Student: The target is the isochorismatase-like domain-containing protein from a Thermoplasmata archaeon.

Its sequence is: MVEIQESSFGSITVRGRRYNHDVWILADGSVEERKGGYHMFLEAEVQTLIKKGTEVIVVGTGTSGCVEIDPSAEQLARARGIEIVCDITPRAVEEYNRLTSKGKKVAAAFHVTC

The starting design, an 89-residue minibinder, is: SSSALDELVRLIARLAGPEAGEWVRDNLGGLSEAAVRDILNVAIALHRGRISRREAARRMDRIREKYAEEMAGLRKQVLYDIVPMIPPQ

Predicted complex (target, then binder):
Amino acid sequence: MVEIQESSFGSITVRGRRYNHDVWILADGSVEERKGGYHMFLEAEVQTLIKKGTEVIVVGTGTSGCVEIDPSAEQLARARGIEIVCDITPRAVEEYNRLTSKGKKVAAAFHVTC
Amino acid sequence: SSSALDELVRLIARLAGPEAGEWVRDNLGGLSEAAVRDILNVAIALHRGRISRREAARRMDRIREKYAEEMAGLRKQVLYDIVPMIPPQ
């Protein structure tokens, strides 16, 4: 009963649907294509992800951790009392599933390549 | 093989692992030889330290514009994802 079944290089499977691109997962569970900063997690992404009562934002930085968190994104999340949890995507998937299983309102951004 | 695609796949597989090389083949396999050769030249220049990652990304933008018709179905992020596969040295 996990929300994310698997991630592999270039793809991620959320609630049984495979996406072959980066995704945002909003706190209500809806999945959107992640667009914007190449390998920088942006303040604008936090503005999208804090909607719907978000308590935690999980950021999957890719299989080799190529995504960096923009300081302005961290600053905005902190100002709103929202924790950003980041790790390489395989581990971030595990953390996302753990947090959602505990009933947390979790939003996410997953980079699915390096 | 000696095609631009084969050269790019081999370079990426060596630098970022075989799964990254396969991903490149899967996503760029439908492009013309000329388009892939331009992408390969960016990758080589970046690998040799002749250009920065920022300049490589700008060159990927210009390649997308130059080959816009054949790249219409290719997500913009695909070309940008290649850049970090190449170590900054």
């Amino acid at each position: 009963m996990v929300e994310i079944q698997e991630s592999s290089f270039g793809s991620i499977t959320v609630r049984g649907r495979r996406y072959n691109h980066d995704v945002w997962i909003l706190a209500d569970g809806s999945v959107e294509e992640r667009k914007g900063g190449y390998h920088m997690f942006l303040e604008a992404e936090v503005q999208t992800l804090i909607k719907k009562g978000t308590e935690v934002i999980v950021v999957g930085t890719g299989t080799s951790g190529c995504v960096e968190i923009d300081p302005s994104a961290e600053q905005l999340a902190r100002a709103r009392g929202i924790e950003i949890v980041c790790d390489i995507t395989p581990r971030a998937v595990e953390e996302y599933n753990r947090l959602t299983s505990k009933g947390k309102k979790v939003a996410a951004a997953f980079h699915v390549t390096c | 093989s000696s095609s631009a695609l084969d050269e790019l796949v081999r370079l990426i597989a060596r630098l970022a692992g075989p799964e990254a090389g396969e991903w490149v083949r899967d996503n760029l396999g439908g492009l013309s030889e000329a388009a892939v050769r331009d992408i390969l030249n960016v990758a080589i220049a970046l690998h040799r330290g002749r250009i920065s990652r920022r300049e490589a990304a700008r060159r990927m933008d210009r390649i997308r514009e130059k080959y816009a018709e054949e790249m219409a179905g290719l997500r913009k992020q695909v070309l940008y994802d290649i850049v970090p596969m190449i170590p900054p040295q």

Tutor: Every structure and binding effect we discuss is a computational prediction rather than a measurement.

Student: In the first mutant, E19M+R75L, binder E19 starts out against target F9, while binder R75 hydrogen-bonds to the backbone of target N20 and rests on H21. In what direction, if any, would these swaps move binding?

Tutor: Sharply downward, by prediction, so the start remains the working design. The mutant has no reliable placement on the target. Leucine cannot make arginine's side-chain hydrogen bond, which may matter, but either swap could be responsible.

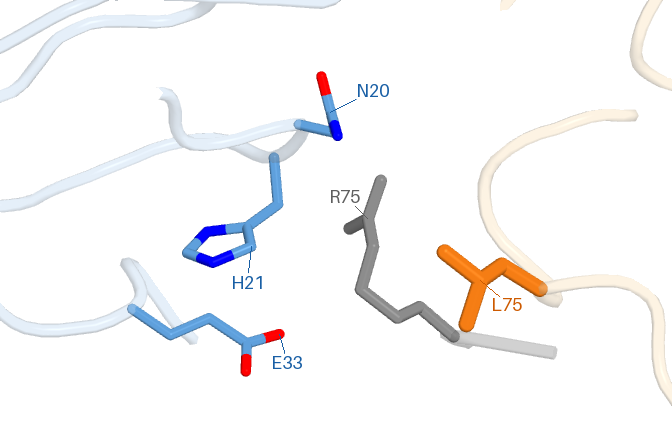
R75L is shown near target N20, H21 and E33, with the old side chain gray, the new one orange and target residues blue. These views use one predicted model apiece and draw its polar contacts as dashes; the text goes by what most predictions agree on, which may be fewer bonds.

Student: Binder A57, in helix 4, has no regular target contact, and loop residue R75 meets target N20 and H21. With A57V+R75Q, would the complex be more or less stable?

Tutor: Less stable, as modelled, and neither swap is kept. The binding arrangement is too uncertain to read contacts from. Glutamine can hydrogen-bond but lacks arginine's reach and charge, a possible cause, though A57V may contribute.

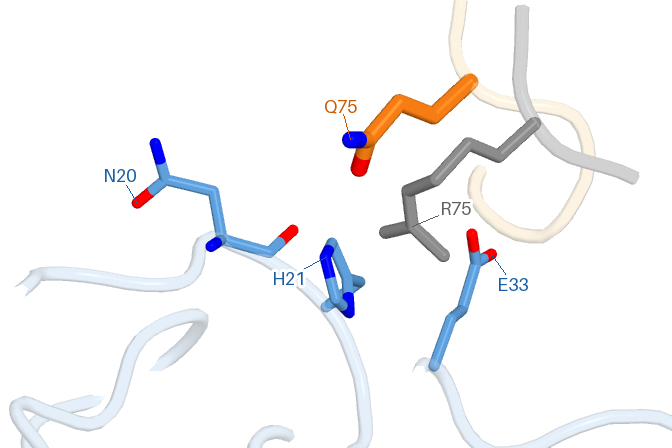
R75Q is shown beside target N20, H21 and E33.

Student: R75S+M85E changes that same arginine along with binder M85, which lies against target F9 and C114 from helix 5. Would it bind less well than the working design?

Tutor: Yes, it is predicted to bind far less well, with no dependable docking, and is dropped. Serine is much shorter than arginine, and glutamate brings charge to a nonpolar patch. Either could be costly.

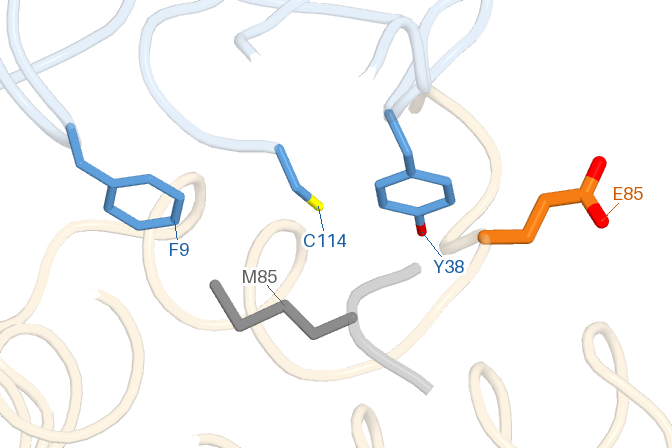
M85E is overlaid on the earlier design's pose, near target F9, Y38 and C114.

Student: Neither binder D26, in helix 2, nor I86, in a loop, consistently touches the target. Does D26R+I86V leave affinity intact?

Tutor: Predicted affinity actually increases greatly, and this becomes the working design. R26 only grazes target F9, and V86 still has no lasting contact. Elsewhere, binder Q77 comes to rest on target D22, while binder P84 leaves target C114. These contacts hardly explain so large a gain, and neither swap can be credited alone.

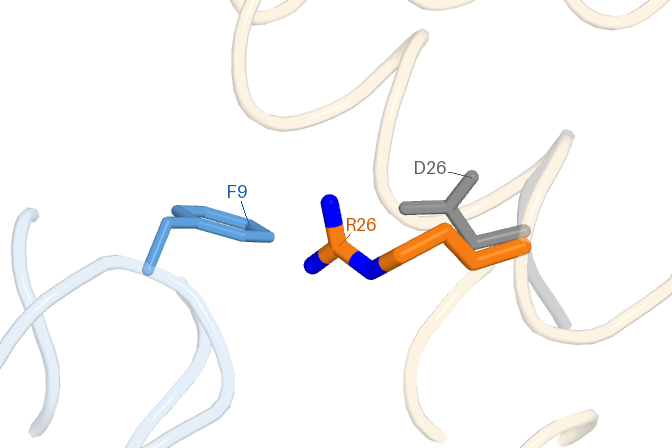
D26R is shown with target F9.

Student: Binder W23, in helix 2, sits against target F9 and T113. Does W23H sacrifice binding strength?

Tutor: Yes, a great deal of predicted strength is sacrificed, so tryptophan stays. H23 touches the same residues, and binder P84 even regains target C114, so the contacts alone don't explain it. Perhaps the smaller, more polar ring covers F9 less effectively.

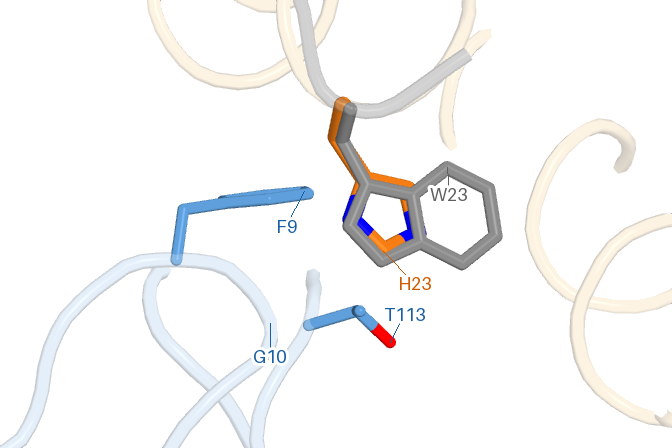
W23H is shown against target F9, G10 and T113.

Student: Binder Y80, in helix 5, leans on target Y38. Which way, if at all, would Y80W move binding?

Tutor: Far downward in the prediction, so Y80 stays. No trustworthy bound arrangement emerges. Tryptophan is aromatic too, but its fused rings may be too bulky for the space beside Y38.

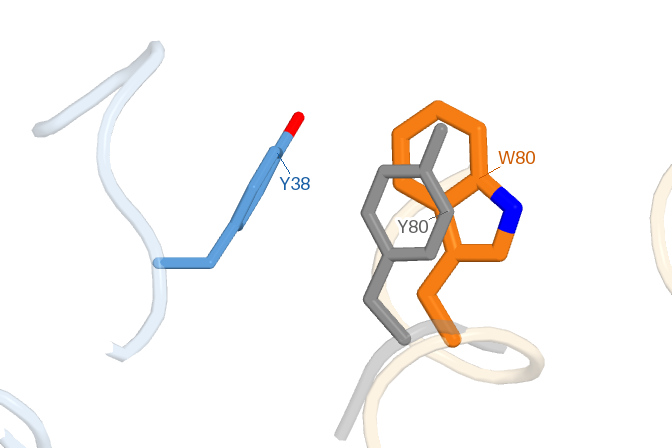
Y80W is shown next to target Y38.

Student: Binder W23 touches target F9 and T113, and binder P84, in helix 5, touches target H39 and C66. If W23Y+P84Y went in, would the complex be more or less stable?

Tutor: More stable, as computed, and both swaps join the working design. Y23 keeps tryptophan's partners and adds target G10, while Y84 keeps proline's. Binder K76 now meets target Y38, and binder Q77 hydrogen-bonds to the backbone of target D22, though binder M85 loses target C114. Replacing proline may relax the helix while offering a broader packing surface, but this pair cannot separate the swaps.

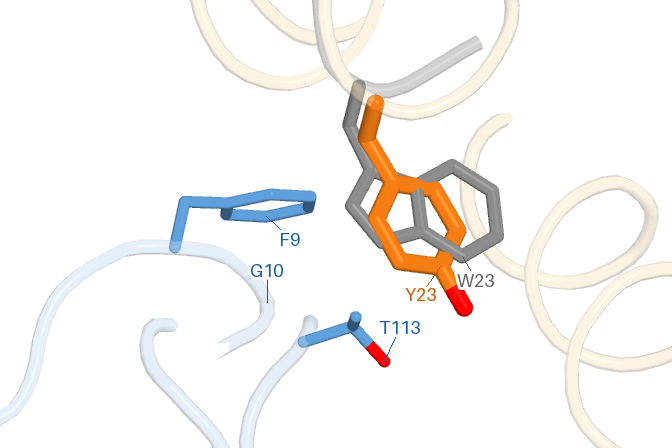
W23Y is shown with target F9, G10 and T113.

Student: Binder Y23 now covers target F9, G10 and T113. Would the reversal, Y23W, bind less well than the working design?

Tutor: No, it is expected to bind about as well, and Y23 is retained. Tryptophan touches F9 and T113 without G10, and the new K76 contact and Q77 backbone bond disappear, so those seem dispensable. Since either ring serves here, P84Y probably supplies most of the preceding gain.

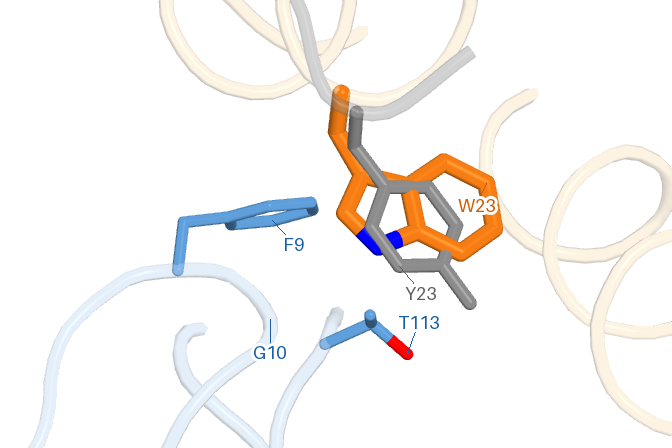
Y23W is shown with target F9, G10 and T113.

Student: Binder R26 just brushes target F9. Binder Q77, in helix 5, lies against target D22 and Y38, hydrogen-bonding to D22's side chain and backbone. Does R26M+Q77E leave affinity intact?

Tutor: No, predicted affinity drops steeply, and the mutant is set aside. M26 has no persistent contact. E77 keeps Y38 but loses D22 and sits near target E33, another negative charge. Binder R75 also loses the salt bridge it makes to E33 in the working design. Binder D81 gains a hydrogen bond to target H39 and binder M85 regains target C114, without making up the loss. Repulsion at this acidic patch is a likely cause, though removing R26 may also matter.

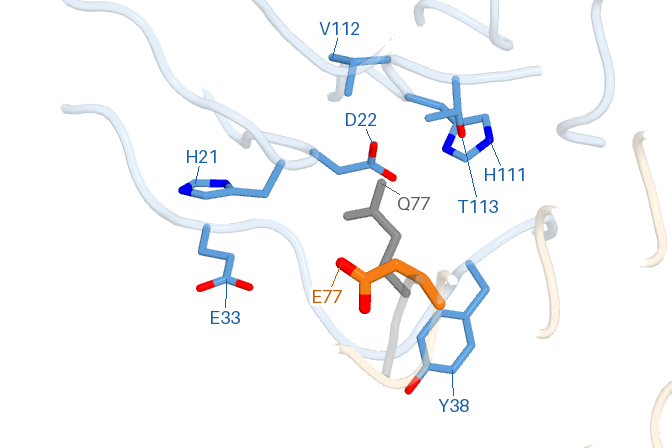
Q77E is shown among target residues including H21, D22, E33 and Y38.

Student: Back at binder Y80, which rests on target Y38, does Y80E sacrifice binding strength?

Tutor: No, modelled strength is preserved, though the working design keeps tyrosine. E80 still lies against Y38. Binder D81 gains a hydrogen bond to target H39, while binder K76 and Y84 lose target Y38 and C66, respectively. A ring is apparently unnecessary here. Glutamate's flexible carbon chain may provide enough packing, which fits the idea that tryptophan is too large.

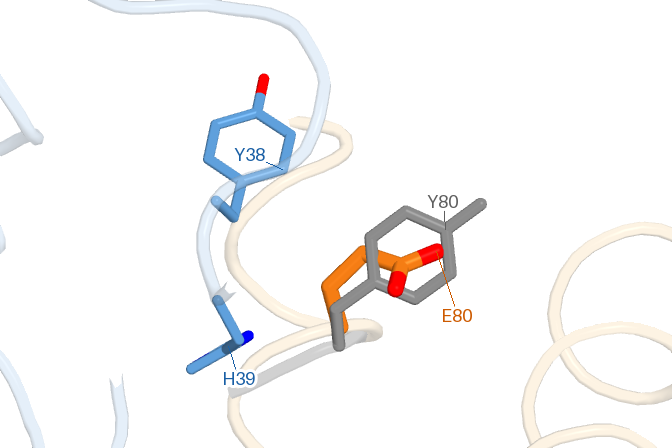
Y80E is shown beside target Y38 and H39.

Student: In binder helix 2, E19 touches target F9, and Y23 touches target F9, G10 and T113. In what direction, if any, would E19F+Y23K move binding?

Tutor: Steeply downward, the prediction says, with no credible placement, so both swaps are discarded. Lysine puts a charged chain where a broad ring covered F9, a plausible problem given the histidine result. E19F's share is unknown.

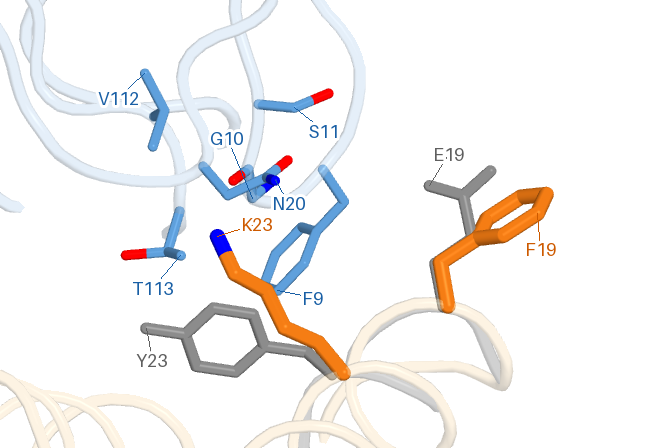
E19F+Y23K is overlaid on the earlier design's pose, near target residues including F9, G10 and T113.

Student: Binder H47, in helix 3, makes no sustained contact with the target. Would H47D make the complex more or less stable?

Tutor: More stable, by prediction, so D47 enters the working design. It has no sustained contact either, so the interface offers no explanation. An effect on the binder's own fold or charge balance is conceivable.

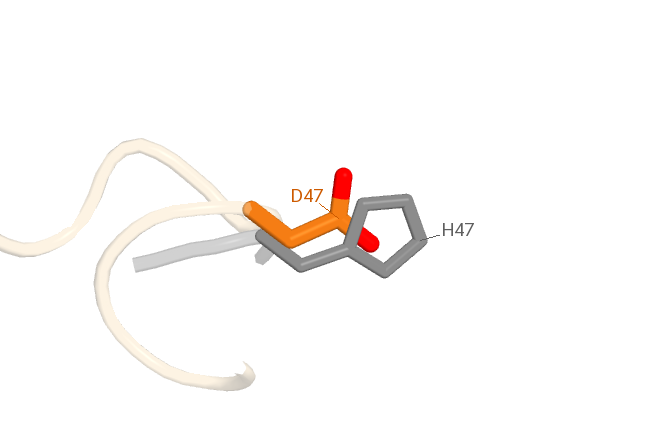
H47D is shown with no target residue close enough to draw.

Student: Binder D81, in helix 5, nestles against target T113 and hydrogen-bonds to it, while binder M85 touches target F9. Would D81L+M85V bind less well than the working design?

Tutor: Yes, far less well as computed, and it is not kept. L81 lies against target F9 and C114 without the T113 bond, and V85 touches C114 instead of F9. Nonpolar contact may be a poor substitute for that hydrogen bond, and valine may be too short to reach F9. The two effects cannot be separated here.

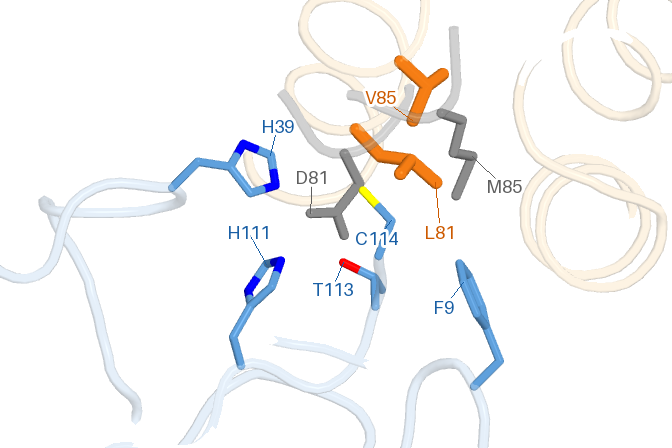
D81L+M85V is shown among target F9, H39, H111, T113 and C114.

Student: Binder Y84 covers target H39 and C66, next to binder M85 on target F9. Does Y84Q+M85V leave affinity intact?

Tutor: No, expected affinity falls a long way, and the working design is unchanged. Q84 keeps H39 and C66 and adds target C114, and binder D81 gains a hydrogen bond to H39, but V85 again trades F9 for C114. Extra contacts need not mean better packing. Valine is suspect because it appears in both this mutant and the previous one, although losing the tyrosine ring could also hurt.

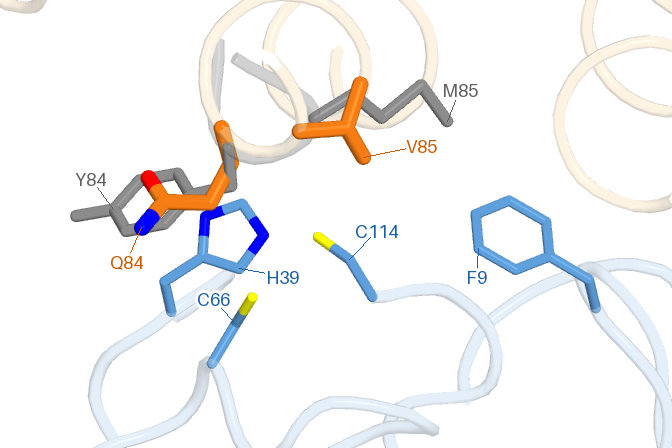
Y84Q+M85V is shown near target F9, H39, C66 and C114.

Student: Y84D changes only the binder tyrosine that meets target H39 and C66. Does it sacrifice binding strength?

Tutor: Yes, predicted strength suffers heavily, and Y84 stays. The binder's position on the target becomes uncertain. Proline and tyrosine both offer uncharged packing surfaces, whereas a short, charged aspartate probably pays to shed water there and gets little back.

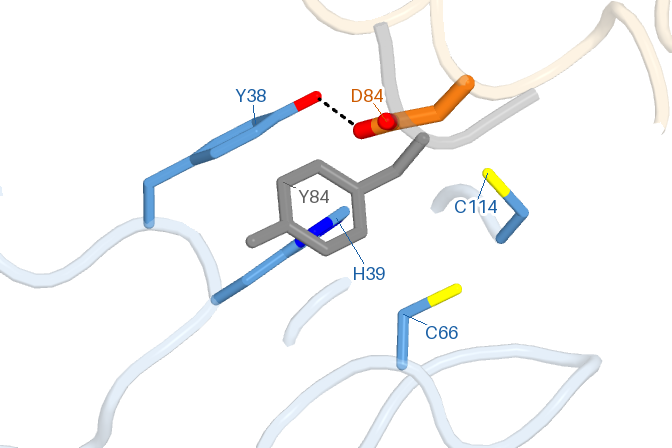
Y84D is shown with target Y38, H39, C66 and C114.

Student: Binder D81 touches and hydrogen-bonds to target T113. Which way, if any, would D81F move binding?

Tutor: Far downward, as modelled, without a reliable bound structure, so D81 stays. Phenylalanine cannot make that hydrogen bond and may crowd the site. This single swap suggests that a small polar side chain matters here, consistent with the leucine mutant.

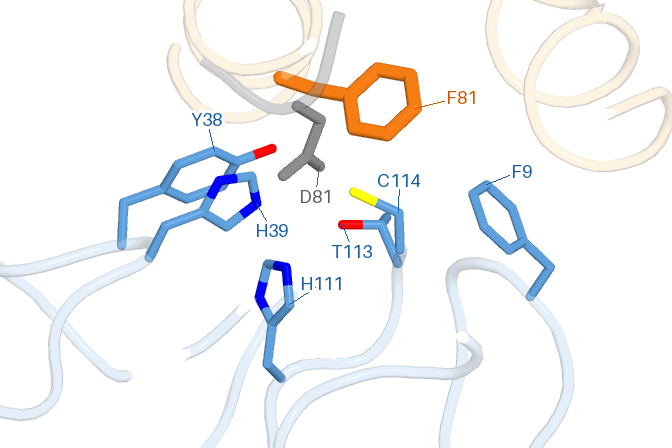
D81F is shown among target residues including F9, H39, T113 and C114.

Student: Which design is best overall?

Tutor: The one carrying W23Y+D26R+H47D+P84Y+I86V. It is predicted to bind far better than the start, with a confidently modelled interface.

Its sequence is: SSSALDELVRLIARLAGPEAGEYVRRNLGGLSEAAVRDILNVAIALDRGRISRREAARRMDRIREKYAEEMAGLRKQVLYDIVYMVPPQ

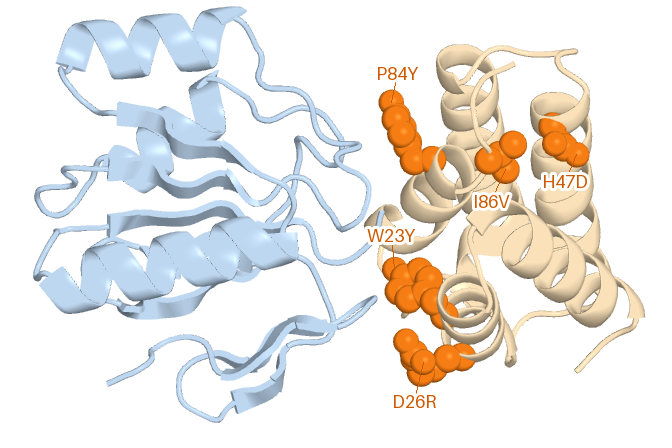
The whole final complex is shown with the target pale blue, the binder pale orange and side chains that differ from the start as orange spheres.

Student: What does this target want from a binder?

Tutor: The predictions favor covering target F9 with binder E19, A20, Y23 and M85, with tyrosine or tryptophan at 23 and probably a long nonpolar chain at 85. They favor aspartate at binder 81, hydrogen-bonded to target T113, and tyrosine at 84 against target H39 and C66. The target's acidic E33 and D22 seem to suit positive R75 and neutral Q77 on the binder, though that evidence comes from paired swaps. Binder K76 and Y80 meet target Y38, and position 80 also accepts glutamate. D26R+I86V and H47D are favored for reasons the contacts leave open.

In the binder, the predictions argue against histidine at 23, tryptophan at 80, phenylalanine at 81 and aspartate at 84. More tentatively, they discourage replacing R75, or placing lysine at 23, an acid at 77, leucine at 81, or valine or glutamate at 85.